The target is a helix-turn-helix (HTH) domain protein with this sequence: MSSDDQSDDDSDPLEDLYVDASNIDQQRIRDVLTDLIAIDRETGNPRFYQEFDELDTKRKFTAVLLYRRALAALDDLEDDGALGKGSGYFADLLDVDNSTIRHNVGDLDFVTNDDEQGGYHIPAHSIKRAVDYLQEDSS

The binder is a 114-residue nanobody that starts as: QVQLQESGGGLVQAGGSLRLSCAASGSVSSKNPMGWYRQAPGKQREFVAISYSWFTEYAGSVKGRFTISRDNAKNTVYLQMNSLEPEDTAVYYCNVRKKGKNYWGQGTQVTVSA

Computed backbone of the complex, before any changes:
């Protein structure tokens, strides 16, 4: 039987299952960063809360990567659009050596270093993993 | 290039209401934050309200009195201003954030008389 009998008025019973995955990820990012990082309205630069300053380096690095995902979602990355950054960017922000950044990121399986993306970043499919990491007990 | 055109300013008595509009032309999408700032004579420009893609934010001095809304199909942001006070007198500027840059309109005058 061909599909020629299909009516345009039929509702698809599965349409309620569709979600906008980017909206879910944006909400996850907002929820985890609320107490950690604000975005300066005039510059786009991060502003760190006290709770951020108490994180270890891996968690600080993860939070900054998610902040860059937030900038991407807001279309507020720099003109070249690069999501990723090299270790120097993070070292300056976190006030640590470049080697500290490079040493710590090898353990984070949700972080990718990709020259075409500008360096270290969290791929879209890894956002939940990064958020979960920040919500884990660090003891 | 982004261009912004504000409208809806004017003279109103204290306790009154105004609705500002800002139409964006050029390359602006629902992802770009759009909002309002204001500058009273002799003062620095200050934040009023902003619409992000997933939330809104207000300055404390206007919260509860002003409401920002957005029509993404028209790339237009609105500021509903209720219970206006003489201290709200200012030039109101529309703002868009895009690619790390701020874009500003020319502003619309709001004057609230006692």
């Amino acid at each position: 039987m061909s599909s020629d009998d299909q009516s345009d008025d039929d509702s698809d019973p599965l349409e309620d299952l569709y979600v906008d995955a980017s909206n879910i990820d944006q909400q996850r990012i907002r929820d985890v960063l609320t107490d950690l990082i604000a975005i300066d309205r005039e510059t786009g630069n991060p502003r760190f809360y006290q709770e951020f300053d108490e994180l270890d380096t891996k968690r600080k690095f993860t939070a900054v990567l998610l902040y860059r995902r937030a900038l991407a979602a807001l279309d507020d990355l720099e003109d070249d659009g690069a999501l990723g950054k090299g270790s120097g960017y993070f070292a300056d922000l976190l006030d640590v050596d470049n080697s500290t950044i490079r040493h710590n990121v090898g353990d984070l399986d949700f972080v990718t270093n990709d020259d075409e993306q500008g360096g270290y970043h969290i791929p879209a499919h890894s956002i939940k993993r990064a958020v979960d990491y920040l919500q884990e007990d660090s003891s | 290039q982004v261009q912004l055109q504000e409208s809806g300013g004017g003279l109103v008595q204290a306790g009154g209401s105004l609705r500002l509009s800002c139409a964006a032309s050029g390359s602006v999408s629902s992802k770009n934050p759009m909002g309002w700032y204001r500058q009273a004579p002799g003062k620095q420009r200050e934040f009023v309200a902003i619409s992000y893609s997933w939330f809104t934010e207000y300055a404390g001095s206007v919260k509860g009195r002003f409401t920002i809304s957005r029509d993404n199909a028209k790339n237009t942001v609105y500021l509903q201003m209720n219970s206006l006070e003489p201290e709200d007198t200012a030039v109101y500027y529309c703002n868009v954030r895009k690619k790390g840059k701020n874009y500003w309109g020319q502003g619309t005058q709001v004057t609230v008389s006692a």

The site on the target includes helical residues Gln26, Arg30, Ala73 and Leu74, a loop from Arg41 to Thr43, and an acidic loop from Asp75 to Asp79. Numbering is sequential along each chain and follows no antibody scheme. All structures and outcomes here are predictions from a structural model, and none has been verified by measurement.

## Round 1: S53D

In simulations of the complex, the S53D variant is predicted to bind less favorably than the parent sequence, the best design so far. Binder Ser53, in CDR2, only grazes target Gln26, and with Asp there the nanobody has no reliable placement. A charge may be costly so near hydrophobic target Leu74. Ser53 stays.

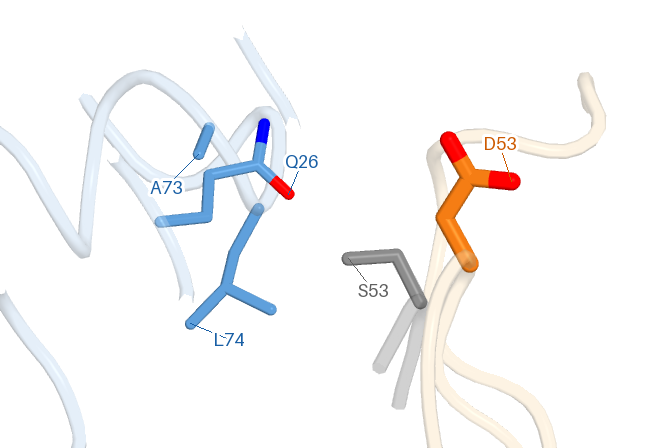
S53D near target Gln26, Ala73 and Leu74, with the old side chain gray, the new one orange and target residues blue. The close-ups each come from a single predicted structure, whose polar contacts are dashed; the text goes by what most predictions agree on, which may be fewer bonds.

## Round 2: K101N

K101N, within the binder's CDR3, is predicted to disfavor binding. Lys101 makes only marginal contact with target Asp76, yet the variant's binding geometry is uncertain. Losing a positive charge beside the acidic loop may weaken longer-range attraction. The change is dropped.

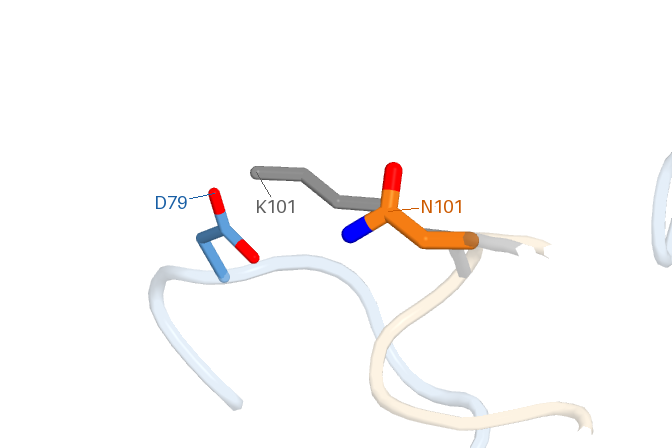
K101N with target Asp79.

## Round 3: K31M

K31M: essentially no change in predicted binding. In CDR1, Lys31 skims target Ala73, Leu74 and Asp75, while Met rests more fully against Ala73 and Asp75. The closer fit may simply offset the lost charge. The parent sequence keeps Lys31.

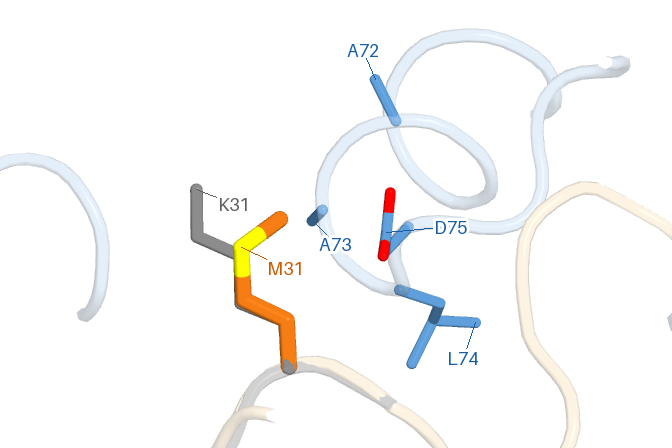
K31M beside target Ala72 through Asp75.

## Round 4: Y52R

A quick pass on Y52R predicts that it hurts binding badly. Tyr52 of CDR2 lies against target Leu74, and the Arg variant yields no dependable complex. A positive charge is probably a poor partner for that leucine, and nearby target Arg41 may repel it. Tyr52 stays.

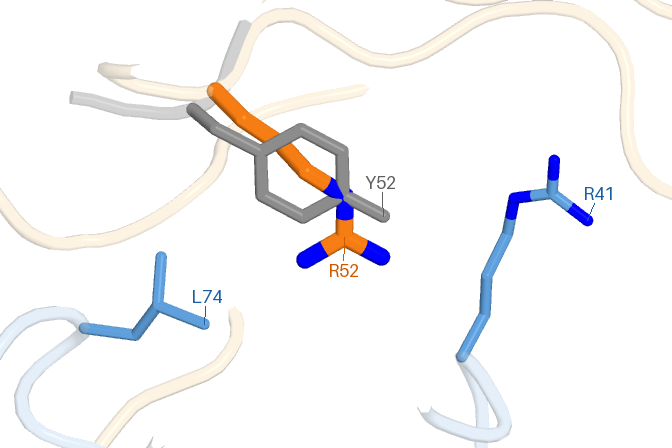
Y52R with target Arg41 and Leu74.

## Round 5: F55V

In the simulated complex, the F55V variant is predicted to bind more favorably than the parent sequence. Both Phe and Val at this CDR2 position lean on target Arg30, while neighboring binder Trp54 loses contact with target Ala73 and Leu74. The contacts do not explain the gain, though a smaller side chain might let the loop settle more comfortably. F55V is carried forward.

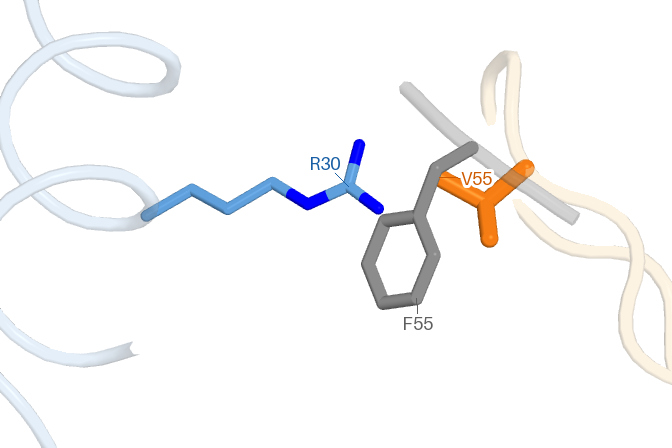
F55V with target Arg30.

## Round 6: R97Q

R97Q, within CDR3, is predicted to strongly disfavor binding. Binder Arg97 links two target loops, hydrogen bonding to the backbone of Glu42 and Thr43 and forming a salt bridge with Asp76. The variant cannot be placed with confidence, plausibly because the shorter, neutral Gln cannot do both jobs. Arg97 stays.

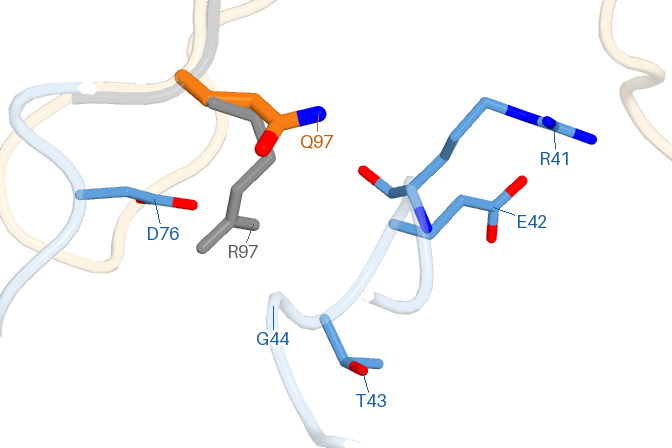
R97Q overlaid on the parent's pose, with target Arg41 through Gly44 and Asp76.

## Round 7: G100Y

G100Y: a much worse binder, as modelled. The backbone of Gly100, in CDR3, hydrogen bonds to target Asp76, and no clear binding mode emerges with Tyr. Glycine permits tight turns, and the loop in this parent sequence may be unable to accommodate a ring. The change is set aside.

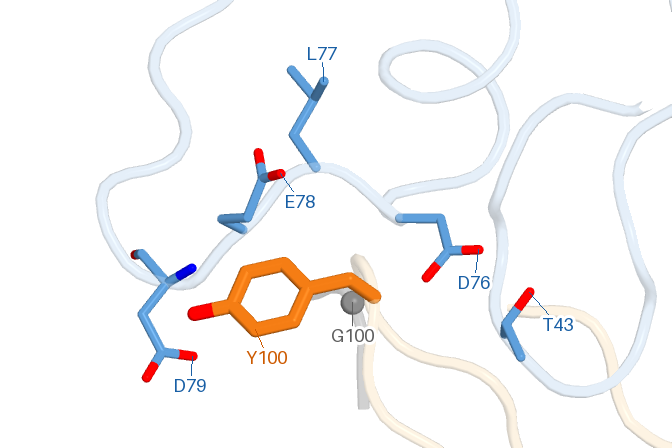
G100Y overlaid on the parent's pose, with target Thr43 and Asp76 through Asp79.

## Round 8: S53L+K99N

A quick pass on S53L+K99N predicts that the pair helps binding. In CDR2, Ser53 only brushes target Gln26, whereas Leu makes hydrophobic contact with target Leu74. In CDR3, Asn99 gives up the salt bridge from Lys99 to target Asp75 but keeps the hydrogen bond between their backbones.

The new leucine contact may outweigh the lost ion pair, but neither change is tested alone, so neither can take the credit. Both enter the parent sequence.

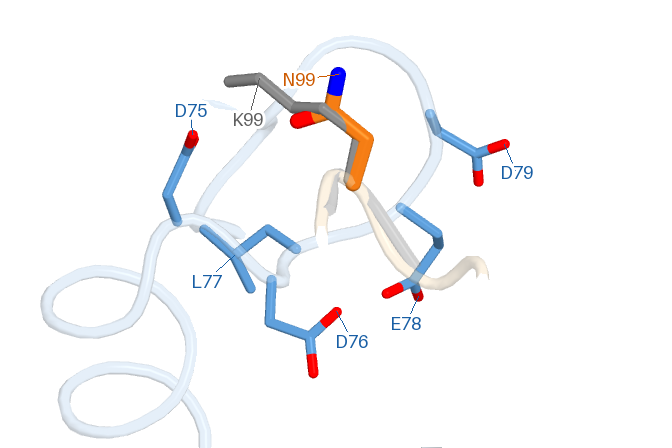
K99N with target Asp75 through Asp79.

## Round 9: G100Y

In simulations, the G100Y variant is predicted to bind more favorably than the updated parent sequence. Gly100 holds target Asp76 through backbone hydrogen bonds. Tyr keeps these and adds one to the backbone of target Leu77. It also nestles against target Gly44, Leu71 and Glu78 and hydrogen bonds to Asn45 and Tyr67, a partly polar pocket that suits a ring tipped with a hydroxyl.

Only S53L+K99N distinguishes this variant from that of round 7. The adjacent Asn99 may let the loop present the ring differently, although Leu53 could also contribute. G100Y is carried forward.

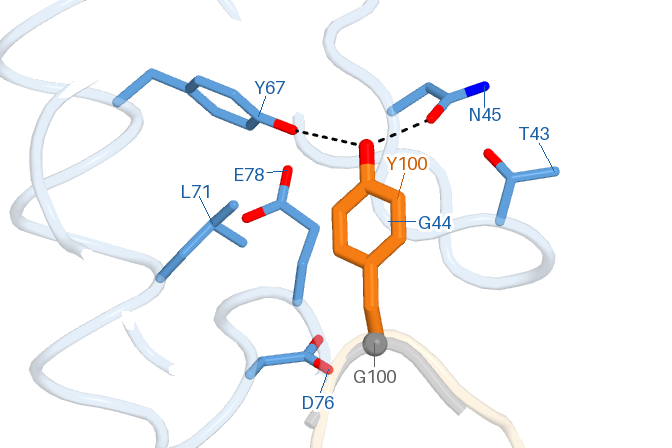
G100Y among target Gly44, Asn45, Tyr67, Leu71, Asp76 and Glu78.

## Round 10: Y52S

Y52S, within CDR2, has a roughly neutral influence on predicted binding. Ser scarcely reaches target Leu74, which Tyr52 covers, and other contacts shift. Binder Tyr37 meets target Glu42, and binder Trp54 trades target Gln27 for Ile29 and a backbone hydrogen bond to Arg30. Binder Val55 leaves Arg30, and binder Tyr100 loses its hydrogen bond to target Tyr67. Gains and losses appear to cancel, and Tyr52 stays.

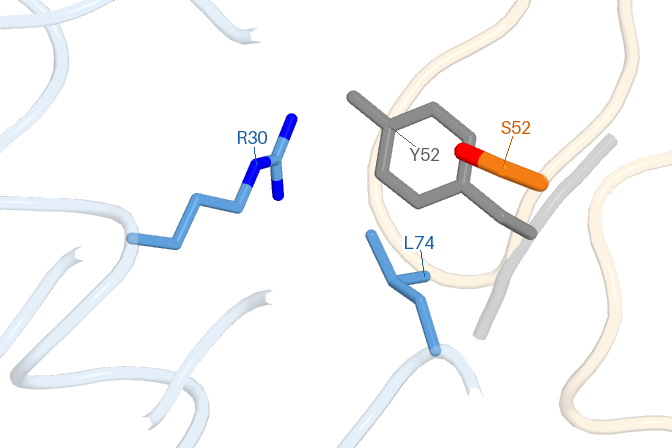
Y52S with target Arg30 and Leu74.

## Round 11: N32R

N32R: a far worse binder by prediction. Asn32 of CDR1 sits against target Asp75 and hydrogen bonds to it, while the Arg variant finds no convincing arrangement. Arg would complement the charge of Asp75, but it is probably too long for such a close contact. Asn32 stays.

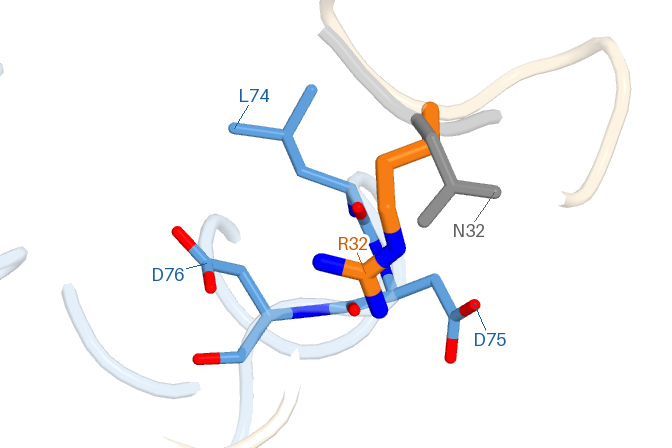
N32R overlaid on the parent's pose, with target Leu74, Asp75 and Asp76.

## Round 12: N99L

On a quick pass, N99L seems to hurt modelled binding severely. Binder Asn99 pairs its backbone with that of target Asp75. Leu could in principle do the same, so this contact does not explain why the complex becomes uncertain. Both Lys and Asn are tolerated here, which suggests that this CDR3 position needs a polar side chain beside the acidic loop. The change is dropped.

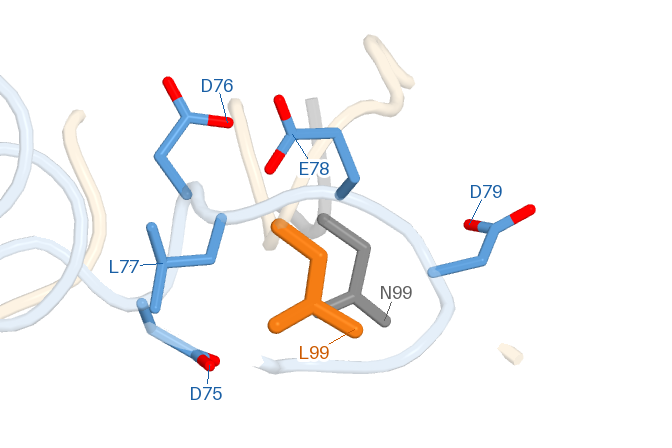
N99L overlaid on the parent's pose, with target Asp75 through Asp79.

## Round 13: R97F

In simulations, the R97F variant is predicted to bind far less favorably than the parent sequence. Binder Arg97 lies against target Asp76 and forms a salt bridge with it, and Phe leaves the binding mode unresolved. Together with R97Q, this suggests that neither polarity nor bulk replaces the charge and reach of Arg, which is retained.

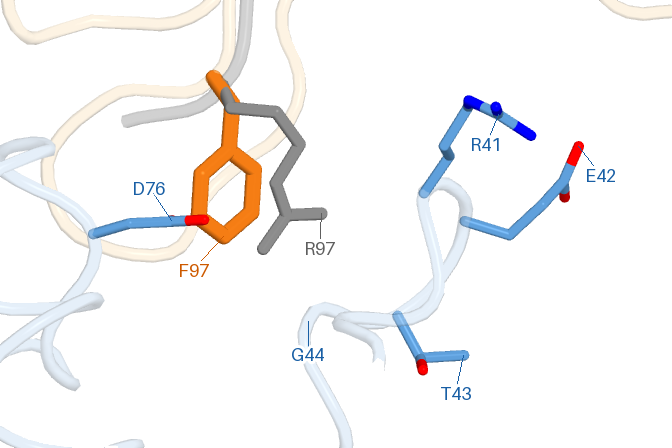
R97F overlaid on the parent's pose, with target Arg41 through Gly44 and Asp76.

## Round 14: L53R

L53R, within CDR2, is expected to strongly disfavor binding. Binder Leu53 rests against target Gln26 and Leu74, and the Arg variant has no trustworthy fit. Asp also fares poorly here, in an earlier parent sequence, so this partly hydrophobic surface seems to resist either charge. Leu53 stays.

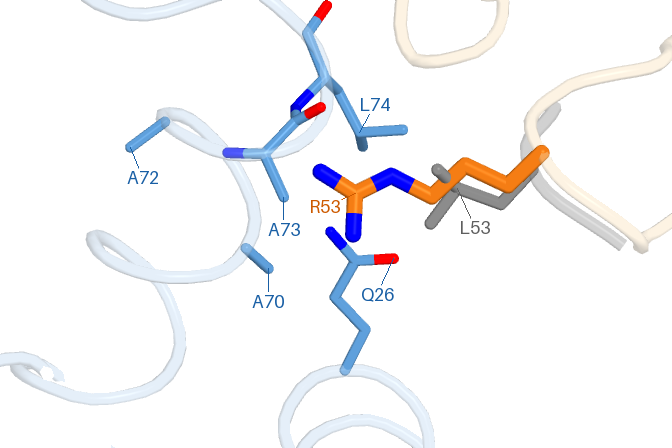
L53R overlaid on the parent's pose, with target Gln26, Ala70, Ala72, Ala73 and Leu74.

## Round 15: N102L

N102L: a better binder, as computed. Asn102 of CDR3 hydrogen bonds to the backbone of target Glu42, whereas Leu presses against that residue. Binder Tyr37 also gains contact with Glu42, and binder Arg97 gains a hydrogen bond to the backbone of target Arg41. A snugger fit around this loop probably repays the lost bond. N102L is carried forward.

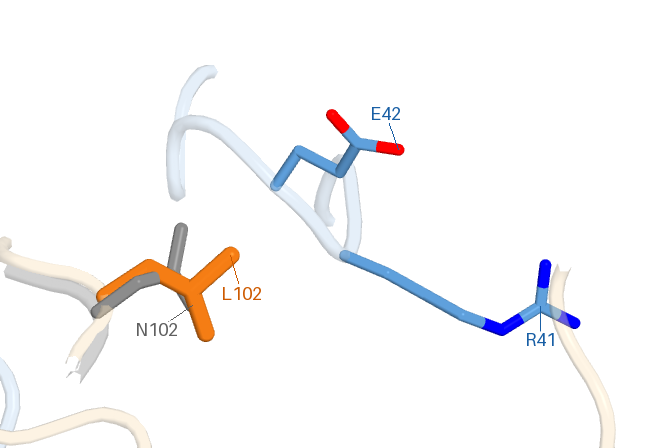
N102L with target Arg41 and Glu42.

## The resulting design

The best design carries S53L+F55V+K99N+G100Y+N102L. It is predicted to bind far better than the starting nanobody, and its interface is modelled with confidence.

Its sequence is: QVQLQESGGGLVQAGGSLRLSCAASGSVSSKNPMGWYRQAPGKQREFVAISYLWVTEYAGSVKGRFTISRDNAKNTVYLQMNSLEPEDTAVYYCNVRKNYKLYWGQGTQVTVSA

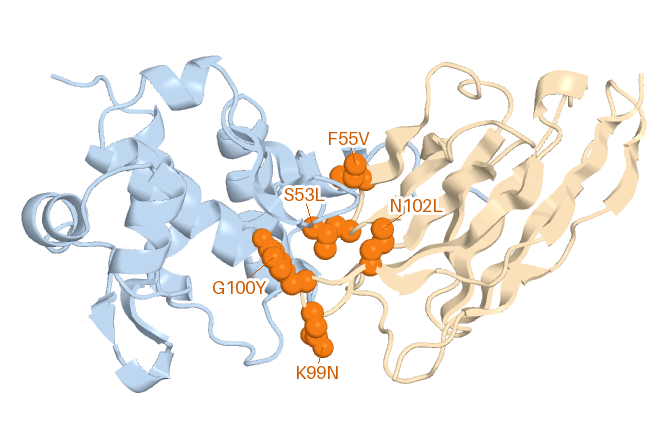
The whole final complex, with the target pale blue, the binder pale orange and side chains that differ from the start as orange spheres.

## What this target wants

At the target's acidic loop, the predictions favor well-placed polar and basic residues. Binder Arg97 ties target Asp76 to the backbone of Arg41 through Thr43, and the compact binder Asn32 holds target Asp75. In the final model, binder Lys98 and Lys101 form salt bridges with target Asp75 and Asp79, respectively. Binder positions 99 and 100 grip this loop through their backbones, with a polar side chain preferred at 99. Tyr100 fills the pocket by target Gly44, Asn45 and Leu71, but is favored only once S53L+K99N is present.

Against the helices, the predictions favor uncharged, mostly hydrophobic side chains. Binder Pro33, Tyr52 and Leu53 surround target Leu74, although Ser serves about as well at 52. Binder Trp54 and Val55 cover target Arg30, with Val preferred to Phe. At the other loop, binder Phe47 and Glu57 engage target Arg41, while binder Tyr37 and Leu102 meet target Glu42, with Leu preferred to Asn.

In the binder, the predictions argue against Arg at 32 or 52, either charge at 53, Leu at 99, and giving up the positive charge at 97 or 101.